# Mutation by Mutation: A Binder for a Mut7-C RNAse Domain Protein

The target is a Mut7-C RNAse domain-containing protein from Nitrososphaerota, and the binder is a small designed protein.

Target sequence: MLGSVARKLRIFGFDTLYIAHAHDDEILKTGIEQGRVILTADKELFKRVVKAGARGVLVSGSGELEDLVHILSKNGISSVDLDGIGSRCSICNGLLEEKRPDQVKNGVPRKVAELHREFYQCTTCHKVYWEGGHLTRIKALVRSVDTCLAGPSPLRPSKG

Starting binder: GVIYFSPRQAKRRRLPVSRRRLRRIIRRILRRHPEYRGFLPGEPRASPDGRARVIVESRAMLREIERAA

Here is the predicted structure of the unmutated complex.
């Protein structure tokens, strides 16, 4: 789904807005006025984006990894190379600010505050982030995306 | 639904200078490259360790900041 793709793009550091419902004319106007690329799974909307000379990518929905690689490569991005937790909130698109454990301990479980030294907090919605199991999965996704953006390697036959 | 996407990646950098010095560096860069203002979504901030940091949406601008710091 596009919602999950939007969250991943934010985690990767990209300014990303997701709108569940809007008329095509509003979508085109917003994308052009804000200088944004329109990502859609709607083939008819995509045809309108192209006809209007706006920037767009048709998202096939074939898989999250494939969709992310397609979006990023179509926009000239050759690597994500995420630096730690990144700069954007996955929930609200706000910027993340570094925080000390004592500045955020009321917003995290005690075990988390004791086990982790680096925290970040969204400046808009105040959600707290730290490196943990979920972020480990995100880093694995980034590595997969970066491998795909660098290009496929052919499978090498073994001696037989 | 629909996504509005900006293909400019925000990168955080922590630099070995004060916040005041980093602001001065950025101001000088923006005089030479006014177009970079659109790639600076927030003001420089102090990190918890006392160093300065900034979030920038242009690798070229980031390289200039790092070179000057």

Every structure and every effect on binding described here comes from a prediction model, not from a laboratory test.

## Trial 1: positions 9 and 55

The first candidate changed Q to K at position 9 and I to N at position 55. Binder Q9, in the loop after the first strand, hydrogen-bonded through its side chain to the backbone of target F12 and V80 and lay against target G13 and F14. Binder I55, on the fourth strand, rested on target S87.

Together the mutations were predicted to weaken binding severely, so the parent stayed as it was. K9 kept its bond to F12 but lost the one to V80, while N55 met the target only lightly. Binder K11 and R12 also lost hydrogen bonds to the target's backbone. Polar N offers less greasy surface than I, which may have contributed.

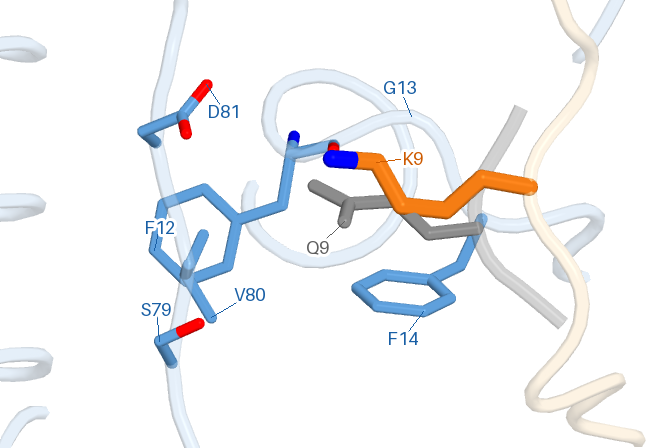
Q to K at position 9, near target F12, G13, F14, S79, V80 and D81; the old side chain is gray, the new one orange and the target's residues blue. Only one of the repeated predictions is pictured each time, with dashes for its possible hydrogen bonds; some don't hold up in repeat predictions, and the text doesn't count them.

## Trial 2: positions 8 and 57

This candidate carried R to E at position 8 and E to K at position 57. Binder R8, in the same loop as Q9, only grazed target G13 and F14. Binder E57, in a loop near the chain's end, formed a salt bridge with target R88.

The pair was computed to be unfavorable, and the parent was kept. E8 touched the same residues just as lightly, but K57 merely brushed R88. Two positive charges cannot form a salt bridge, so that attraction was probably missed, though R to E at position 8 remains an equal suspect.

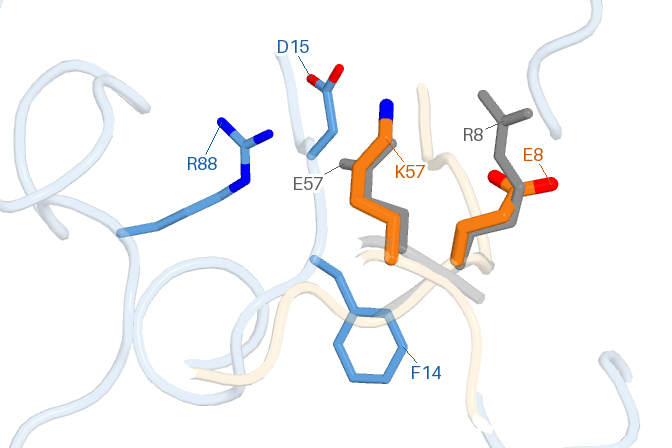
R to E at position 8 and E to K at position 57, with target F14, D15 and R88.

## Trial 3: positions 1 and 3

Here G became Q at position 1 and I became L at position 3. Binder G1 had only glancing contact with the target. Binder I3, on the first strand, paired backbone to backbone with target L39 and nestled against target L2, V5, A6 and L39.

The candidate was predicted to strengthen binding and became the new parent. L3 kept the backbone pairing, let go of V5 and reached target T16 and Y18; Q1 still made only light contact. Nearby, binder V2 now met target I19 and L45. L and I are equally greasy, so any benefit at position 3 would have to come from shape, and the pairing with Q1 leaves that open.

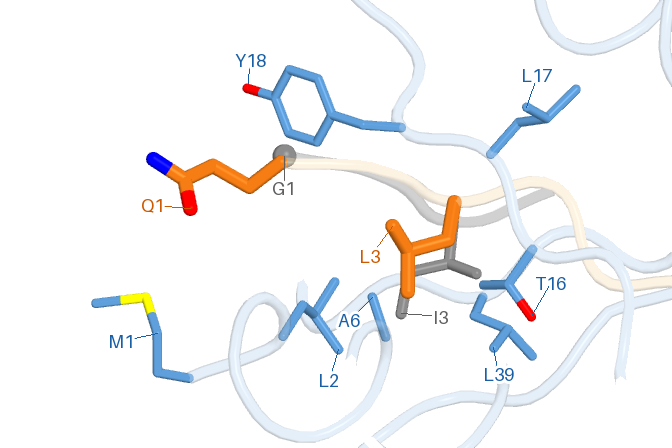
I to L at position 3 and G to Q at position 1, beside target M1, L2, A6, T16, L17, Y18 and L39.

## Trial 4: positions 5 and 48

The mutations were F to W at position 5 and P to L at position 48. Binder F5, on the first strand, paired with the backbone of target V37 and sat among target L9, F14, V37, L39, I71 and N75. Binder P48, in a loop, leaned on target R100.

This combination was predicted to destabilize the complex, and the parent was retained. W5 held every one of those contacts and added target L72 and I77, while L48 still met R100. More contact therefore did not mean a better prediction; W may simply have been too bulky for the space.

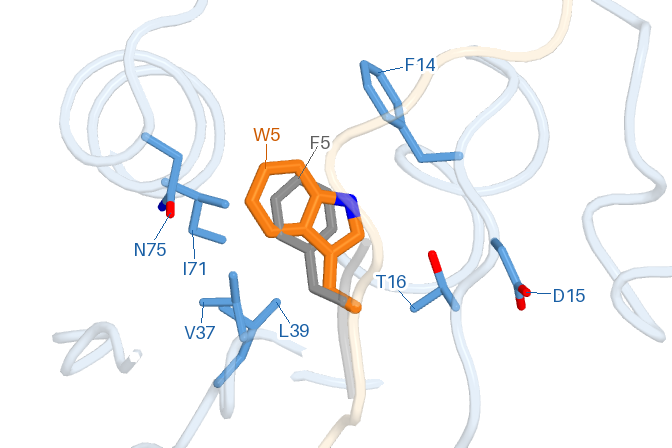
F to W at position 5, among target F14, D15, T16, V37, L39, I71 and N75.

## Trial 5: positions 5 and 8

F5, with the contacts just described, was changed to L, and R to Q was introduced at position 8, where the binder's side chain only skimmed target G13 and F14.

Binding was predicted to weaken, leaving the parent in place. L5 kept its backbone bond to target V37 but packed only against target F14 and L39, and Q8 made the same faint contact as R8. L is smaller than F and probably filled the greasy surroundings less well, although R to Q at position 8 may share the blame.

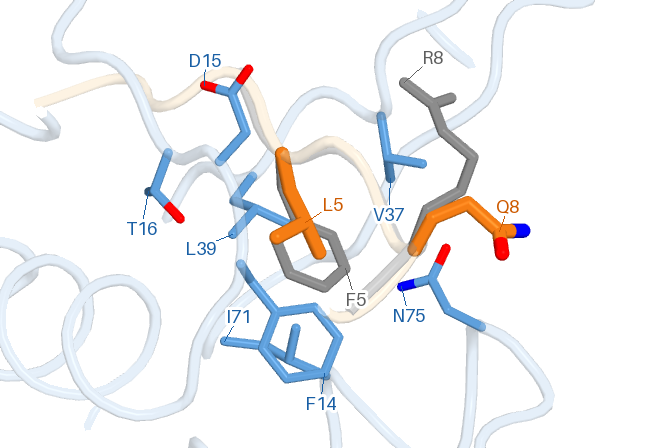
F to L at position 5 and R to Q at position 8, with target F14, D15, T16, V37, L39, I71 and N75.

## Trial 6: positions 4 and 42

This candidate combined Y to K at position 4 with G to D at position 42. Binder Y4, on the first strand, paired with the backbone of target L17, hydrogen-bonded through its side chain to the backbone of target I27, and lay against target I19, I27, T30, G31, R36 and I38. Binder G42, in a loop, lightly touched target L95.

The mutations were computed to be unfavorable together, and the parent did not change. K4 kept the backbone pairing but lost I27, G31 and I38, and its positive charge came close to target R36. D42 had no lasting contact. Repulsion between like charges at position 4 is a likely contributor.

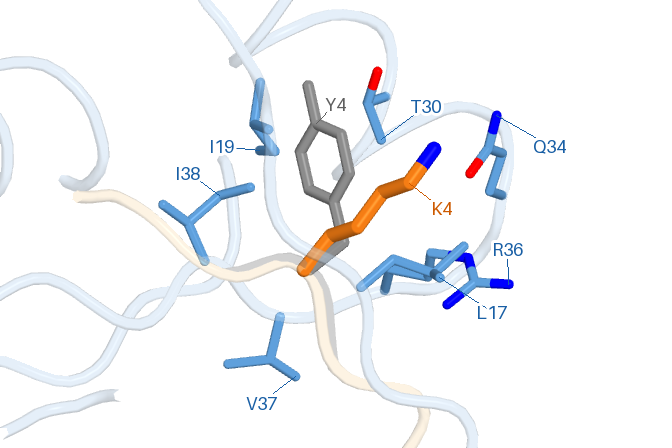
Y to K at position 4, facing target L17, I19, T30, Q34, R36, V37 and I38.

## Trial 7: positions 5 and 53

F to M at position 5 was joined by R to Y at position 53. F5 still had its greasy neighbors and its backbone bond to target V37. Binder R53, on the fourth strand, lay against target E97 and E98.

The candidate was predicted to stabilize the complex and replaced the parent. M5 kept the backbone bond and its contacts with target L9, F14, L39 and I71, giving up N75 and its packing against V37. Y53 rested on E98 and hydrogen-bonded through its side chain to that residue's backbone. M is greasy and flexible, which may suit this patch, but the contributions of M5 and Y53 cannot be separated.

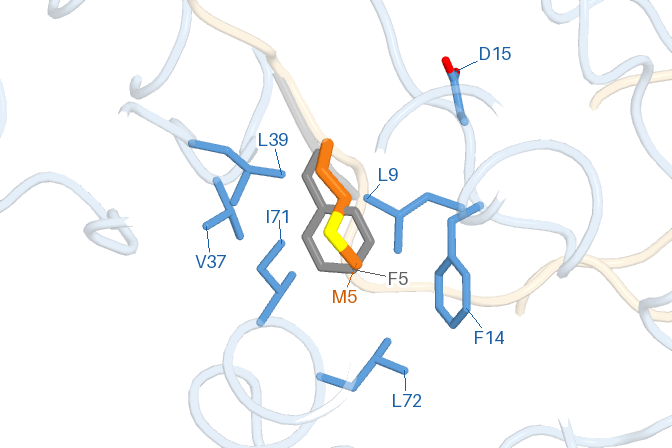
F to M at position 5, near target L9, F14, D15, V37, L39, I71 and L72.

## Trial 8: positions 4 and 42

Y4, still making the contacts listed in Trial 6, became D, while G42, still grazing target L95, became V.

The predicted effect on binding was neutral, so the parent was kept. D4 retained the backbone pairing with target L17, lost most of the greasy contacts, and formed a salt bridge with target R36. V42 found no stable partner. The attraction between opposite charges may have offset the contact lost with Y.

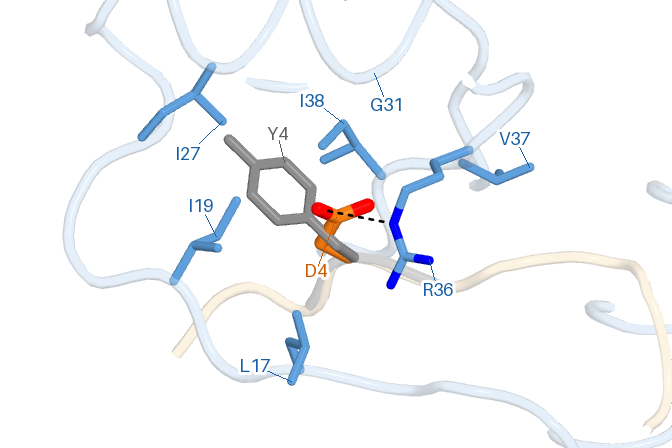
Y to D at position 4, with target L17, I19, I27, G31, R36, V37 and I38.

## Trial 9: positions 10 and 14

The mutations were A to I at position 10 and R to L at position 14. Binder A10, in a loop, paired with the backbone of target G13 and sat against it. Binder R14, on the second strand, formed a salt bridge with target E98.

Binding was predicted to weaken greatly, and the parent survived. I10 kept its contacts with G13 and added target G86 and R88, whereas L14 held no lasting contact. L has no charge to offer E98, a probable part of the loss, though I10 cannot be cleared.

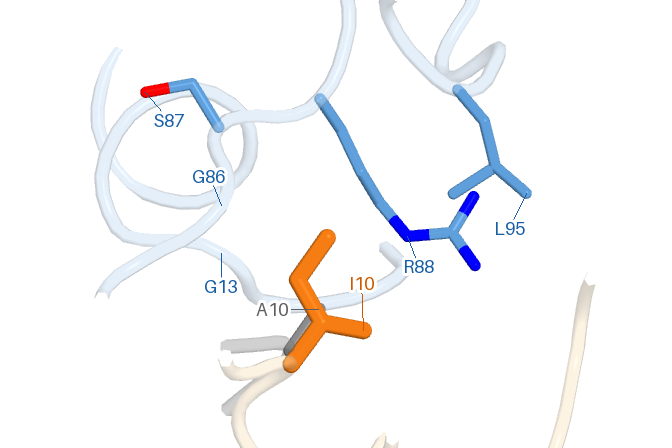
A to I at position 10, beside target G13, G86, S87, R88 and L95.

## Trial 10: positions 5 and 6

M became G at position 5 and S became Q at position 6. Binder M5 sat among target L9, F14, L39 and I71, with a backbone bond to target V37. Binder S6, in the loop that follows, paired backbone to backbone with target D15.

This was predicted to destabilize the complex, and the parent remained. G5 kept only its backbone bond. Q6 preserved the pairing with D15, lay against D15 and target R36, and hydrogen-bonded to the backbone of target Q34. Those gains apparently did not compensate, perhaps because G has no side chain to cover the greasy patch.

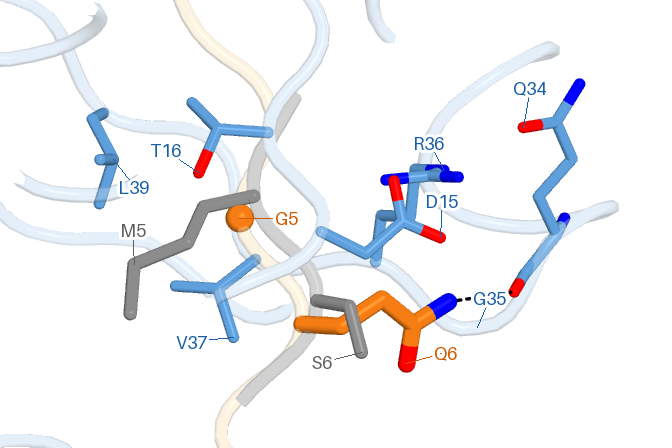
M to G at position 5 and S to Q at position 6, with target D15, T16, Q34, G35, R36, V37 and L39.

## Trial 11: positions 2 and 48

This candidate had V to F at position 2 and P to W at position 48. Binder V2, in the loop before the first strand, paired with the backbone of target I19 and touched target I19, T40 and L45. P48 lay against target E98, K99 and R100.

The pair was computed to be unfavorable, and the parent stood. F2 kept all of V2's contacts and added target I27. W48 lost its old packing, instead resting on target E118 and forming a backbone hydrogen bond to E98. The losses were at position 48, where bulky W may fit less well than compact P.

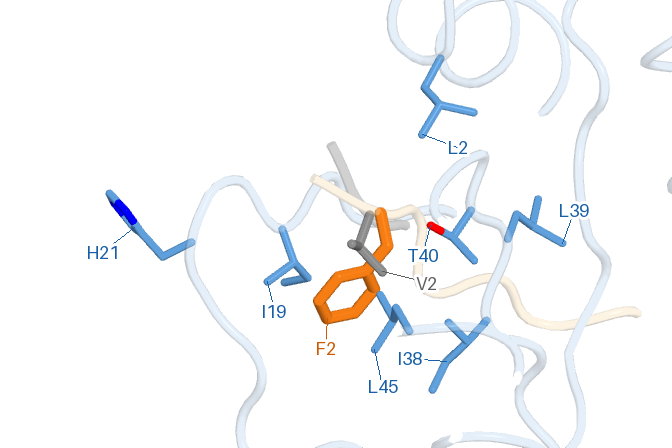
V to F at position 2, near target L2, I19, H21, I38, L39, T40 and L45.

## Trial 12: positions 2 and 57

V to N at position 2 was paired with E to R at position 57. V2 had the contacts given in Trial 11, and E57 its salt bridge with target R88.

No clear change in binding was predicted, and the parent was not replaced. N2 kept the backbone pairing with target I19 and gained a hydrogen bond to target T40, but lost L45. R57 gave up the salt bridge, while binder R59 formed one with target D81. These new polar contacts may have balanced the losses.

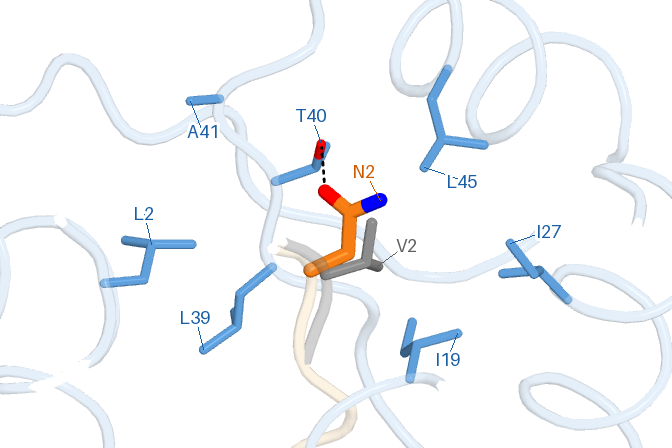
V to N at position 2, with target L2, I19, I27, L39, T40, A41 and L45.

## Trial 13: positions 2 and 3

V to F returned at position 2, now with L to I at position 3. V2 was unchanged from the previous trials. Binder L3 paired with the backbone of target L39 and covered target L2, A6, T16, Y18 and L39.

The candidate was predicted to bind about as well as the parent, which was kept. F2 held its pairing with target I19 and touched target A22, I27 and I38 while losing T40; I3 regained V5 but lost T16 and Y18. Swapping one greasy side chain for another probably explains the small net effect.

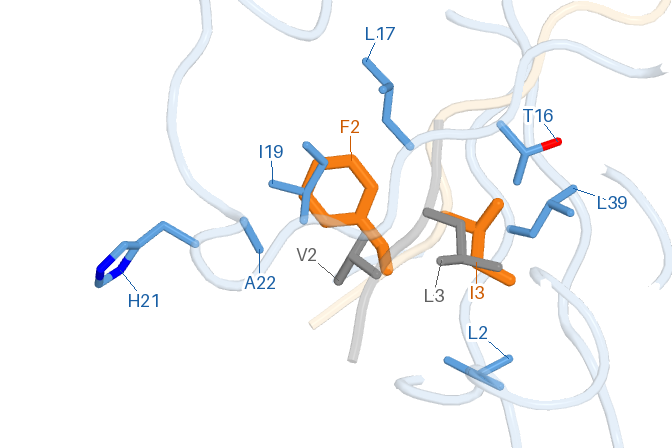
V to F at position 2 and L to I at position 3, around target L2, T16, L17, I19, H21, A22 and L39.

## Trial 14: positions 3 and 6

L became K at position 3 and S became A at position 6. L3 had the greasy contacts just described, and S6 its backbone pairing with target D15.

The complex was predicted to be neither stabilized nor destabilized, and the parent carried on. K3 lost only target T16, and A6 kept its pairing. Binder V2, however, lost its backbone bond to target I19. The long carbon chain of K can still lie against greasy residues, which may be why the charge was tolerated.

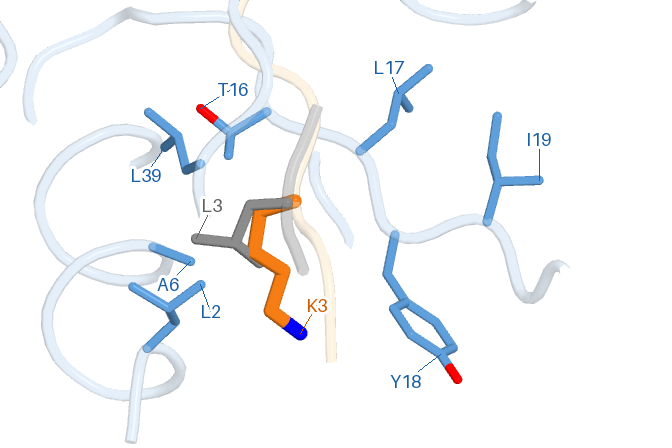
L to K at position 3, beside target L2, A6, T16, L17, Y18, I19 and L39.

## Trial 15: positions 6 and 8

S to A at position 6 now came with R to Q at position 8. S6 was paired with the backbone of target D15, and R8 only skimmed target G13 and F14.

Binding was predicted to weaken, and the parent was left alone. A6 kept the pairing and rested on D15, Q8 touched the target as lightly as R8 had, and binder Q9 lost its contacts with target D81. The contacts at the mutated positions do not explain the result. Q lacks the positive charge of R, a possible but unproven factor.

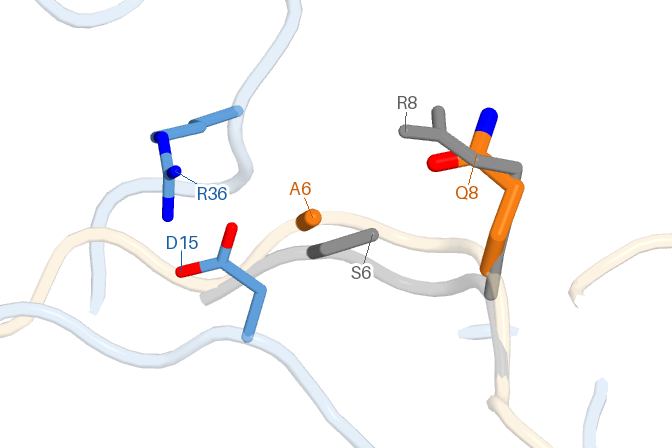
S to A at position 6 and R to Q at position 8, with target D15 and R36.

## Trial 16: positions 41 and 42

The mutations were P to L at position 41 and G to M at position 42, neighbors in one loop. Binder P41 lay against target L95, which G42 only grazed.

Together they were predicted to strengthen binding, and this candidate became the parent. L41 kept its contact with L95, while M42 settled against both L95 and target E97. M brings a greasy side chain that G lacks, which probably helped cover L95, though L41 may also have contributed.

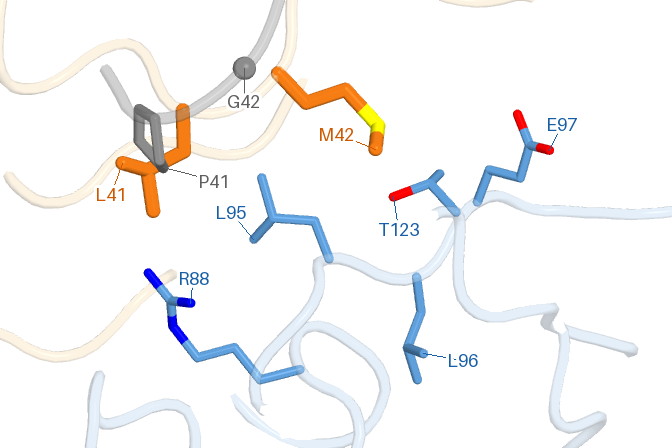
G to M at position 42 and P to L at position 41, near target R88, L95, L96, E97 and T123.

## Trial 17: positions 4 and 6

Y to L at position 4 accompanied S to G at position 6. Y4 still had its backbone pairing with target L17, its side-chain bond to the backbone of target I27 and its broad packing; S6 was paired with target D15.

The computed effect was close to neutral, and the parent held. L4 lost I27 and target G31 but kept much of the remaining packing and gained a backbone hydrogen bond to target R36. G6 kept its pairing. Since L is also greasy, it may have replaced enough of Y's contact.

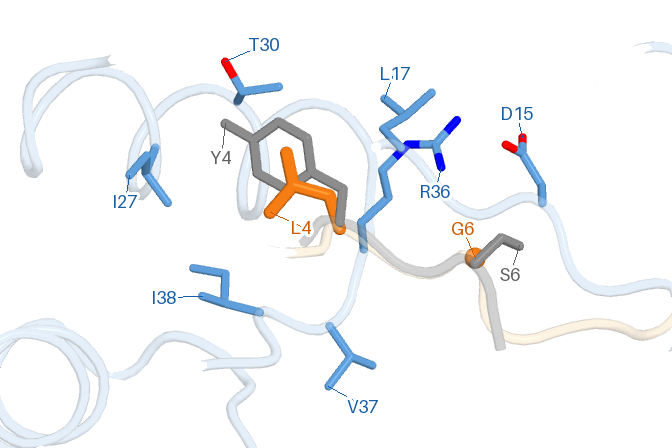
Y to L at position 4 and S to G at position 6, with target D15, L17, I27, T30, R36, V37 and I38.

## Trial 18: positions 10 and 12

This candidate carried A to H at position 10 and R to P at position 12. A10 was paired with target G13. Binder R12, on the second strand, paired with the backbone of target D83, formed a salt bridge with target E98, hydrogen-bonded to the backbone of target G86 and L96, and lay against E98 and target Y120.

The mutations were predicted to destabilize the complex strongly, so the parent was kept. H10 kept its pairing and gained hydrogen bonds to target S87 and R88, but P12 only brushed target I85 and S87. P has no charge to pair with E98, a likely part of the damage.

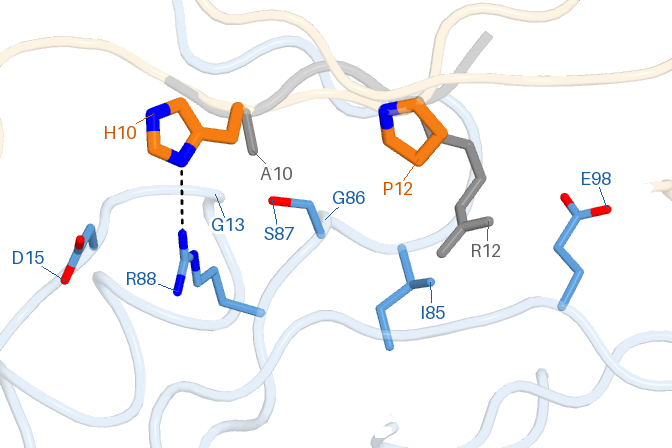
R to P at position 12 and A to H at position 10, among target G13, D15, I85, G86, S87, R88 and E98.

## Trial 19: positions 2 and 5

V became I at position 2 and M became D at position 5. V2 was paired with target I19 and touched T40 and L45; M5 sat among target L9, F14, L39 and I71, bonded to the backbone of V37.

The pair was computed to be unfavorable, and the parent was not displaced. I2 lost its backbone pairing and met only target I27. D5 lost its backbone bond and greasy contacts, lightly touching target R36 and V37. A charged side chain is a poor match for greasy surroundings, which probably contributed.

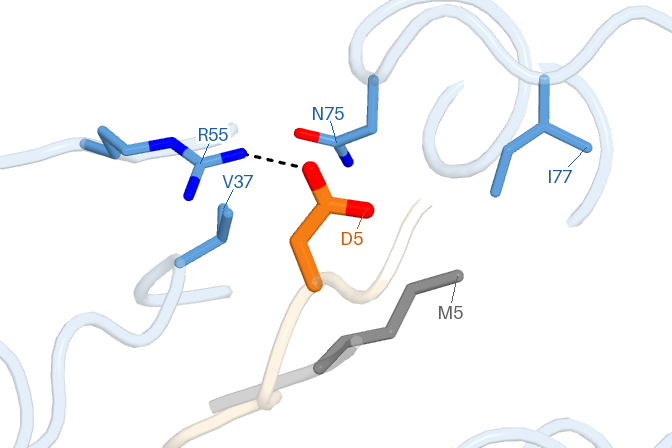
M to D at position 5, with the old binder laid onto the new pose and target V37, R55, N75 and I77 drawn.

## The best design

The candidate from Trial 16 remained the best overall. It combined Q1, L3, M5, Y53, L41 and M42, and was predicted to bind far better than the starting design.

Final binder: QVLYMSPRQAKRRRLPVSRRRLRRIIRRILRRHPEYRGFLLMEPRASPDGRAYVIVESRAMLREIERAA

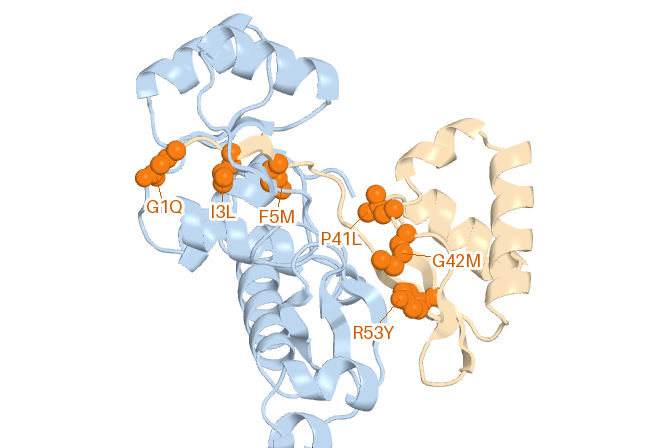
The whole final complex, with the target pale blue, the binder pale orange and the side chains that differ from the start shown as orange spheres.

## What this target wants from a binder

The predictions favor a first strand that pairs with the target's backbone and turns greasy side chains toward it. Position 5 is the most demanding: M, beside target L9, F14, L39 and I71, is in the best design, while candidates with W, L, G or D there all fared worse, each alongside another mutation. Position 3 suits L but also appeared to tolerate I and K. Position 4 suits Y, with L and D near neutral; K, close to target R36, is best avoided. At position 2, V is a safe choice, since replacements gave neutral or worse results depending on their partners.

In the following loop, position 6 works mainly through its backbone, and A or G can be neutral. The predictions favor keeping R at position 8, Q at 9 and small A at 10, although every test of these was paired with another mutation.

On the second strand, R at positions 12 and 14 supplies positive charge for target E98; the candidates that lost either R were strongly disfavored. Greasy residues at positions 41 and 42 suit target L95, Y at position 53 can rest on E98, and P at position 48 looks safer than L or W. E at position 57 can pair with target R88, but losing that salt bridge was not always costly. Above all, the predictions favor matching greasy with greasy and opposite charges with each other, and avoiding the assumption that more contact means better binding.